User: My target is a bacterial cupin, and my binder is an antibody Fv aimed at a patch of its strands, helices and loops.

Target: MKKQNLKHEFYTAEKCFITELSNTSDDPEVSIARARVEPGVTTRRHLLKGTTERYYIVSGKGRVEIGELPPQEVTDGDIVFIPPMCRQRITNTGTDDLIFLAICSPRFVPDAYEDIEDQ

Starting Fv: VH: EVQLVQSGAEVKKPGSSVKVSCKASGGTFSDYVISWVRQAPGQGLEWMGGIFPDDGLANYAQKFQGRVTITADESTSTAYMELSSLRSEDTAVYYCARGPLGSAGSIESWGQGTLVTVSS VL: NFMLTQPHSVSESPGKTVTISCTRSSGSIRMNFIYWYQQRPGSAPTTVIYRTKKRPSGVPDRFSGSIDSSSNSASLTISGLKTEDEADYYCQSELYYYHGMVFGGGTKLTVL

Co-folded model of the target and the binder:
Amino acid sequence: MKKQNLKHEFYTAEKCFITELSNTSDDPEVSIARARVEPGVTTRRHLLKGTTERYYIVSGKGRVEIGELPPQEVTDGDIVFIPPMCRQRITNTGTDDLIFLAICSPRFVPDAYEDIEDQ
Amino acid sequence: EVQLVQSGAEVKKPGSSVKVSCKASGGTFSDYVISWVRQAPGQGLEWMGGIFPDDGLANYAQKFQGRVTITADESTSTAYMELSSLRSEDTAVYYCARGPLGSAGSIESWGQGTLVTVSS
Amino acid sequence: NFMLTQPHSVSESPGKTVTISCTRSSGSIRMNFIYWYQQRPGSAPTTVIYRTKKRPSGVPDRFSGSIDSSSNSASLTISGLKTEDEADYYCQSELYYYHGMVFGGGTKLTVL
Repeated sequence: MKKQNLKHEFYTAEKCFITELSNTSDDPEVSIARARVEPGVTTRRHLLKGTTERYYIVSGKGRVEIGELPPQEVTDGDIVFIPPMCRQRITNTGTDDLIFLAICSPRFVPDAYEDIEDQ
Repeated sequence: EVQLVQSGAEVKKPGSSVKVSCKASGGTFSDYVISWVRQAPGQGLEWMGGIFPDDGLANYAQKFQGRVTITADESTSTAYMELSSLRSEDTAVYYCARGPLGSAGSIESWGQGTLVTVSS
Repeated sequence: NFMLTQPHSVSESPGKTVTISCTRSSGSIRMNFIYWYQQRPGSAPTTVIYRTKKRPSGVPDRFSGSIDSSSNSASLTISGLKTEDEADYYCQSELYYYHGMVFGGGTKLTVL
């Protein structure tokens, strides 16, 4: 059992707020983080090496940019599937916070992350 | 004004323990992360660990895992760092430091430092 | 884990500009915010840059922070150097969000 503690939410250089819900070496096959993006904000473009990421949209409205695909709108209940090495970013297009789960398999490790906004 | 006031200097023998206190004033104690950073003479800053006072969750640098215990008492707005099995290389100034929740990797305020000298 | 590498010392004349580098050994420098601390002899450190390029209240605008993805480094730039800027300077980043802090080795700035 892992209890959520949103008081420990952390602002990242990617321009989103993260609360790690589950990410330990005892469970190497998956990690879950809660992400919160403020209205009008676009996260920095990045990719993950060796890890598949899914966004599960908990609430809000956004536009996601994945690989070479046209931008797509997302809202509550939508799932965005992002393979390893695939470019990604998301914009909050609504007036409320955009909240989603970032679900990674294998679990997220910092060495997997590559910021590519300048490329 | 935010102030972190630490306990006074200590002289310890090898093999003993030391417990340094850090009393915070200003703001709500549980809205901050308290970190402990030490500096050996002539050396740089070294993170030892930190604590979230709201739920007592503490994290430690691997180098100190098993020798350091960090605690917090919300009722007195005081954090503590205890380092056991002291060696001469633990001689250092020990700082407590405070950063807001949401920016746990940042430091807004530093205590004045506590010199711990370990000698036989 | 990663390391942050700083030059051991830098020096420059009053009124000139100095840049202190902070190079990350693995993973992107953009992954985490960079913080800069000033420490005068006998004193506790004080924050001069937070979140990579922001200045706390009371820190002069001649202090600035930047990052360069191609060299995987952050920089503290101090323009219009004053003798009171002579101090040790440390960069710092966070580890795995809330799992700790990584400090650079420190840079002694001498103002000649």

What makes up the site?

Expert: Mainly two stretches, Asn5 to Ala13 and Phe108 to Asp118, along with Glu20. Binder residues carry H: or L: for the heavy or light chain, target residues have no prefix, and numbering is sequential along each chain. All structures and binding outcomes here are computed, and none has been measured. Each variant is compared with the template, the best design so far.

User: H:Gly102 makes backbone hydrogen bonds with Glu9 and Tyr11, and L:Phe33 rests on Tyr11, Thr12 and Ala13. Would I regret ordering H:G102A with L:F33L?

Expert: Probably; predicted binding gets worse. L:Leu33 keeps the same neighbours, but H:Ala102 bonds only to Tyr11. The loop may need glycine's flexibility, or the aromatic ring may be missed.

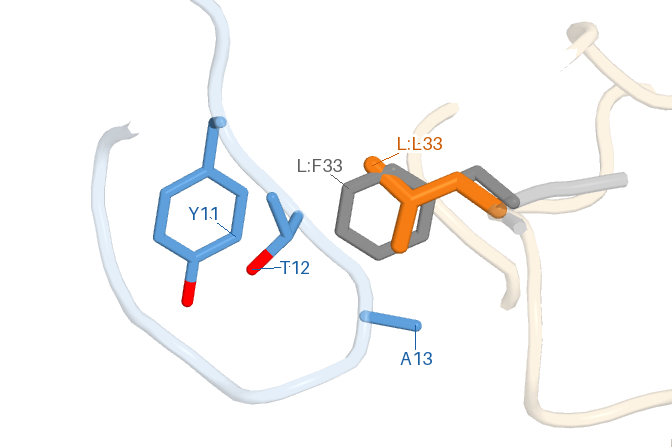
L:F33L beside Tyr11, Thr12 and Ala13, with the old side chain gray, the new one orange and target residues blue. These views use one predicted model apiece and draw its polar contacts as dashes; some don't hold up in repeat predictions, and the text doesn't count them.

User: H:Phe52 lies against His8, while H:Pro53 has no lasting contact. H:F52Y with H:P53A: keep or toss?

Expert: Keep; modelled binding improves, and this becomes the template. H:Tyr52 stays on His8, joined by H:Leu57, and H:Ala53 remains off the target. L:Tyr96 gains a hydrogen bond to Glu20, while H:Asp31 loses its salt bridge with Lys7. The loop may settle differently, though neither change can be credited alone.

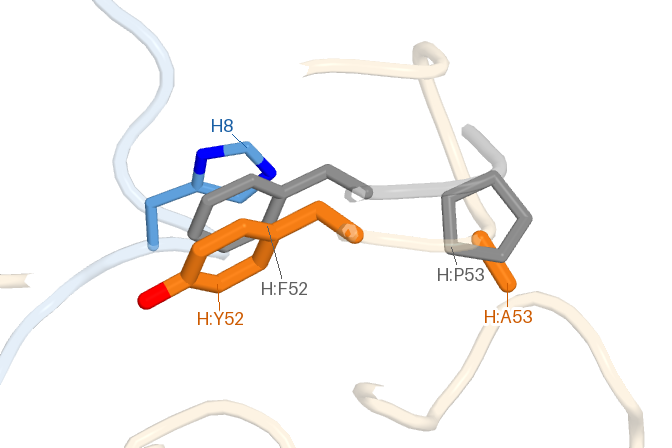
H:F52Y and H:P53A, shown with His8.

User: L:Met31 touches Tyr113. Tighter or looser after L:M31S?

Expert: Tighter, by prediction, so serine is carried forward. It still touches Tyr113 and adds a hydrogen bond to the Asp115 backbone. L:Asn1, L:Ser28 and L:Ser69 now reach Asp111, Asp115 and Asp118, respectively. A small polar side chain probably lets the light chain sit closer.

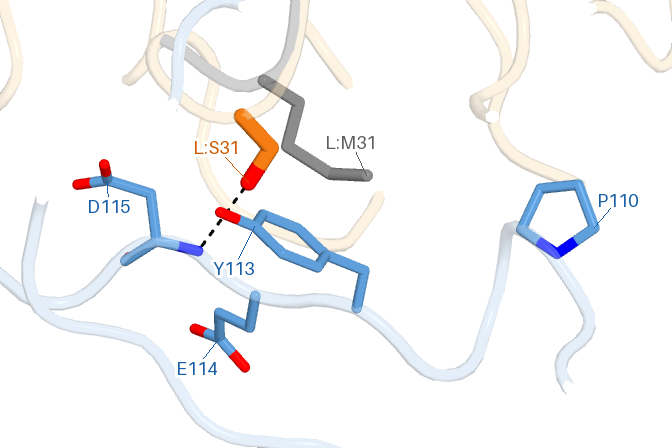
L:M31S with Pro110, Tyr113, Glu114 and Asp115.

User: L:Phe33 covers Tyr11 through Ala13, and L:Tyr96 meets Thr12, Phe108 and Tyr113. Is binding up, down or flat after L:F33R with L:Y96N?

Expert: Far down, in the predictions. L:Arg33 hydrogen-bonds to the Tyr11 backbone in place of the old packing, and L:Asn96 touches only Phe10 and Thr12. Replacing two rings with polar groups likely leaves hydrophobic surface poorly covered.

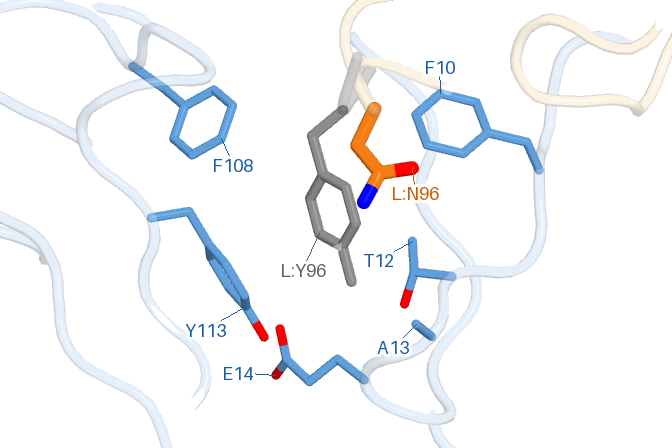
L:Y96N with target residues including Phe10, Thr12, Phe108 and Tyr113.

User: L:Arg30 touches Asp115 and salt-bridges Asp118, but sits near Arg44. L:Tyr97 contacts Ile18, Glu20 and Phe108. Would I regret L:R30S with L:Y97G?

Expert: No, predicted binding improves, and both enter the template. L:Ser30 stays against Asp115, L:Gly97 only grazes Phe10, L:Tyr96 gains Pro110, and L:His99 hydrogen-bonds to Glu20. Relief of repulsion from Arg44, a more flexible loop, or both may outweigh the lost contacts.

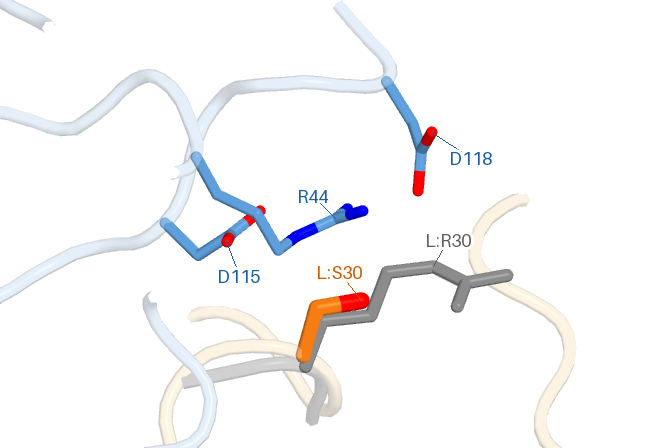
L:R30S with Arg44, Asp115 and Asp118.

User: H:Asp54 hydrogen-bonds to Asn5 and His8, and L:His99 touches Pro110 besides bonding to Glu20. Keep or toss H:D54F with L:H99K?

Expert: Toss; computed binding worsens. H:Phe54 lies against Asn5, Lys7 and His8, while L:Lys99 finds no stable partner. Both positions give up hydrogen bonds, so either could be responsible.

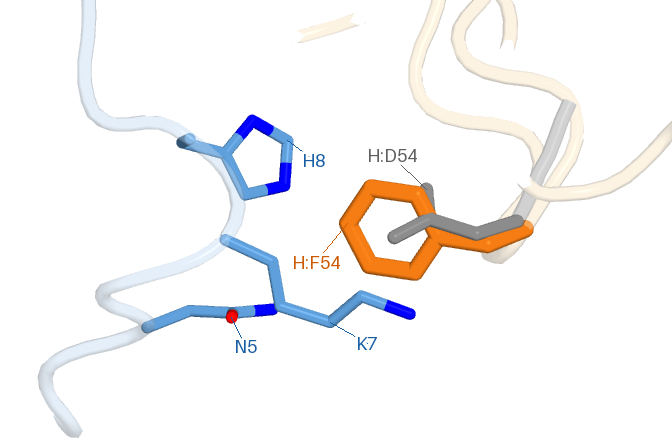
H:D54F with Asn5, Lys7 and His8, the old binder overlaid on the new pose.

User: H:Leu101 leans on Lys7 and His8. Tighter or looser with H:L101D?

Expert: Neither, really, in the model, so the template stands. H:Asp101 touches Phe10 and hydrogen-bonds to the Tyr11 backbone, and H:Gly102 bonds with the Glu9 backbone. The new contacts seem to offset the lost ones.

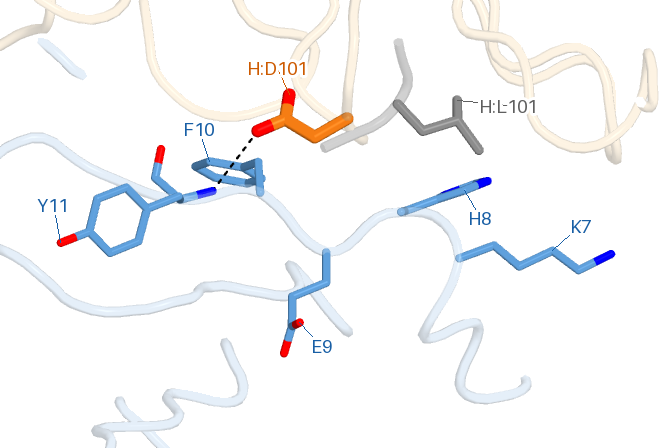
H:L101D beside the stretch from Lys7 to Tyr11.

User: Suppose H:D54F replaces the aspartate bonded to Asn5 and His8, and H:L101P the leucine on Lys7 and His8. Up, down or flat?

Expert: Predicted binding goes down. H:Phe54 touches Asn5 and Lys7, and H:Pro101 makes no consistent contact. Neither position now holds His8, which may explain the drop.

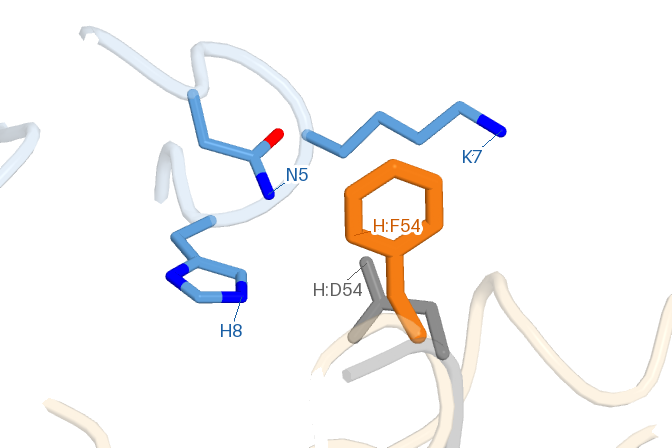
H:D54F with Asn5, Lys7 and His8.

User: L:Leu95 sits on Pro110. Would I regret pairing L:L95I with H:D54F, again replacing the partner of Asn5 and His8?

Expert: Probably; binding is expected to weaken. L:Ile95 keeps Pro110, while H:Phe54 meets Asn5, Lys7 and His8 without hydrogen bonds. That points toward the heavy-chain change, though this pair doesn't isolate it.

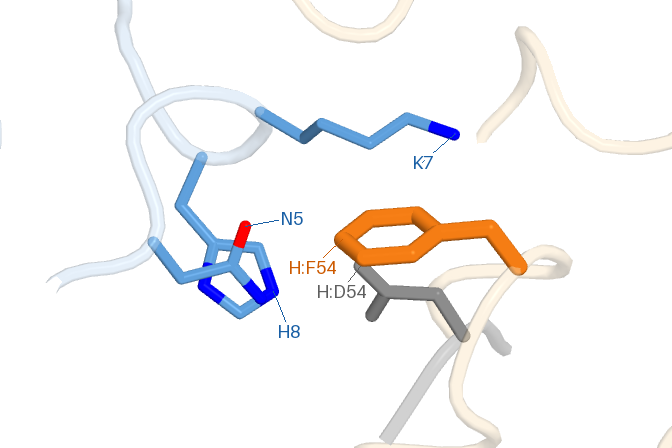
H:D54F beside Asn5, Lys7 and His8.

User: L:Ser31 touches Tyr113 and bonds to the Asp115 backbone. L:S31R: keep or toss?

Expert: Toss; modelled binding worsens. Arginine gains a salt bridge with Asp111 and bonds to the backbones of Pro110 and Tyr113. However, this position's Asp115 bond disappears, as do those from H:Asp54 to Asn5 and L:His99 to Glu20. Accommodating the long side chain may shift the whole interface.

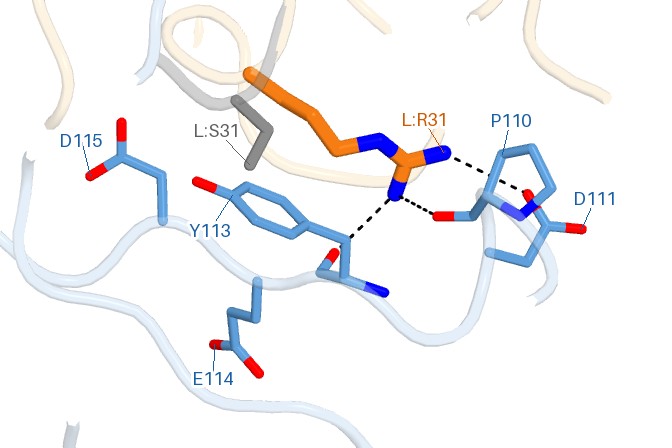
L:S31R with Pro110, Asp111 and Tyr113 through Asp115.

User: Tighter or looser after H:D54N, which puts an amide in place of the acid bonded to Asn5 and His8?

Expert: Looser, the predictions say. H:Asn54 merely brushes Lys7 and His8, and both hydrogen bonds go. Since the two side chains are similar in size, the negatively charged carboxylate probably matters.

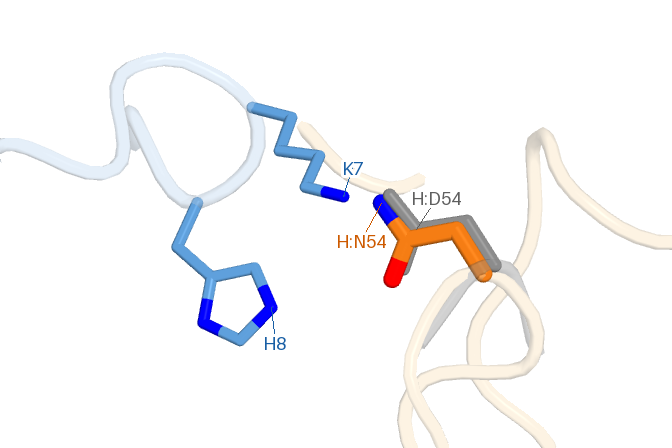
H:D54N with Lys7 and His8, the old binder overlaid on the new pose.

User: H:Asp31 grazes Lys7, and L:Tyr96 nestles among Phe10, Phe108, Pro110 and Tyr113. Up, down or flat for H:D31I with L:Y96I?

Expert: Computed binding is down. H:Ile31 has no lasting contact, and L:Ile96 keeps the aromatic neighbours but loses Pro110. Isoleucine may fill that patch less well, although removing an acid near Lys7 could also contribute.

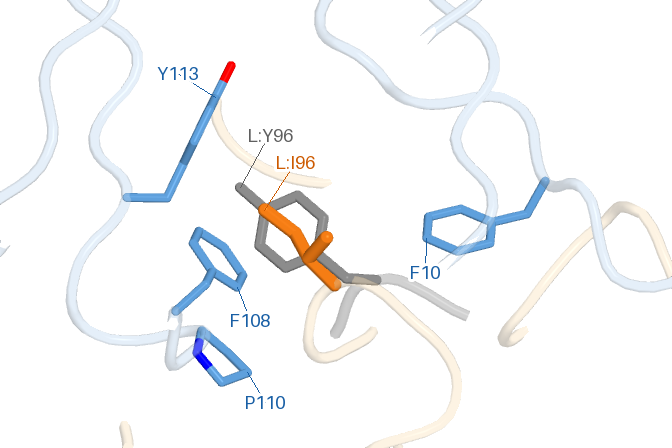
L:Y96I with Phe10, Phe108, Pro110 and Tyr113.

User: L:Ser31 holds Tyr113 and the Asp115 backbone, while L:Tyr98 skims Glu20 and Asn23. Is L:S31F with L:Y98F an order I'd regret?

Expert: Probably; predicted binding gets much worse. L:Phe31 contacts Phe108, Pro110 and Tyr113 but loses the Asp115 bond, and L:Phe98 has no steady partner. The contacts that L:Asn1, L:Ser28 and L:Ser69 gain with L:M31S vanish. Bulk at L:31 is the likelier cause, but it isn't isolated here.

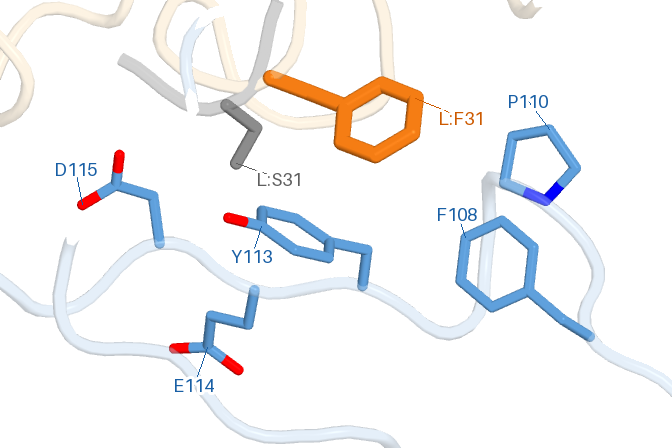
L:S31F with Phe108, Pro110 and Tyr113 through Asp115.

User: H:Ser30 just reaches Lys7, and H:Tyr52 rests on His8. Keep or toss H:S30R with H:Y52W?

Expert: Either; predicted binding is about the same, so the template stays. H:Trp52 still covers His8, and H:Arg30 brings a positive charge near Lys7. Both may be tolerated, or their effects may cancel.

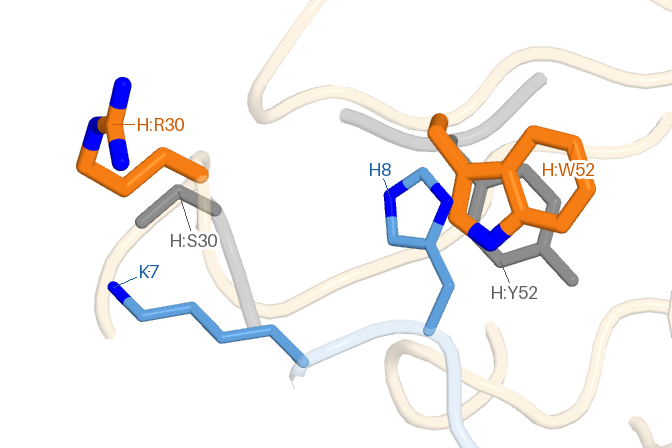
H:Y52W and H:S30R with Lys7 and His8.

User: And H:D54F alone, at the position bonded to Asn5 and His8: tighter or looser?

Expert: Looser, as modelled. The ring contacts Asn5, Lys7 and His8, and H:Asp55 picks up a hydrogen bond to His8, but these apparently cannot replace the bonds of H:Asp54. This change could therefore account for the losses in the pairs containing it.

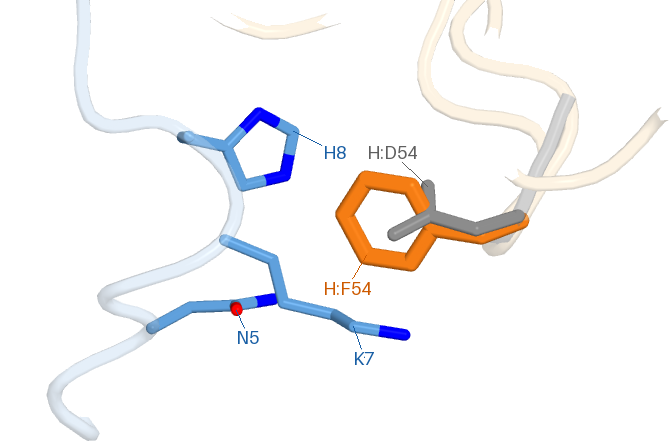
H:D54F near Asn5, Lys7 and His8, with the old binder superimposed on the new pose.

User: Which design comes out best, and what does this target want?

Expert: The best carries H:F52Y, H:P53A, L:R30S, L:M31S and L:Y97G. It is predicted to bind far better than the start, with a confidently modelled interface.

Final Fv: VH: EVQLVQSGAEVKKPGSSVKVSCKASGGTFSDYVISWVRQAPGQGLEWMGGIYADDGLANYAQKFQGRVTITADESTSTAYMELSSLRSEDTAVYYCARGPLGSAGSIESWGQGTLVTVSS VL: NFMLTQPHSVSESPGKTVTISCTRSSGSISSNFIYWYQQRPGSAPTTVIYRTKKRPSGVPDRFSGSIDSSSNSASLTISGLKTEDEADYYCQSELYGYHGMVFGGGTKLTVL

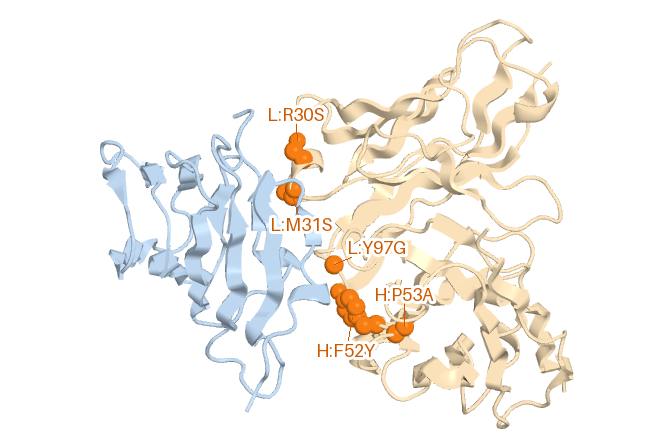
The final complex, with the target pale blue, the binder pale orange and side chains that differ from the start as orange spheres.

On the heavy chain, the predictions favor aspartate at H:54, bonded to Asn5 and His8, with an aromatic ring at H:52 against His8. H:101 accepts leucine or aspartate.

On the light chain, they favor a small polar residue at L:31, where serine reaches the Asp115 backbone. On evidence from paired changes only, they also favor rings at L:33 over Tyr11 through Ala13 and at L:96 among Phe10, Phe108, Pro110 and Tyr113, histidine at L:99 facing Glu20, and small residues at L:30 and L:97.

They argue against phenylalanine or asparagine at H:54, bulk at L:31 and, less certainly, positive charge near Arg44. Here an added salt bridge or broader packing does not reliably improve predicted binding when existing hydrogen bonds are the price.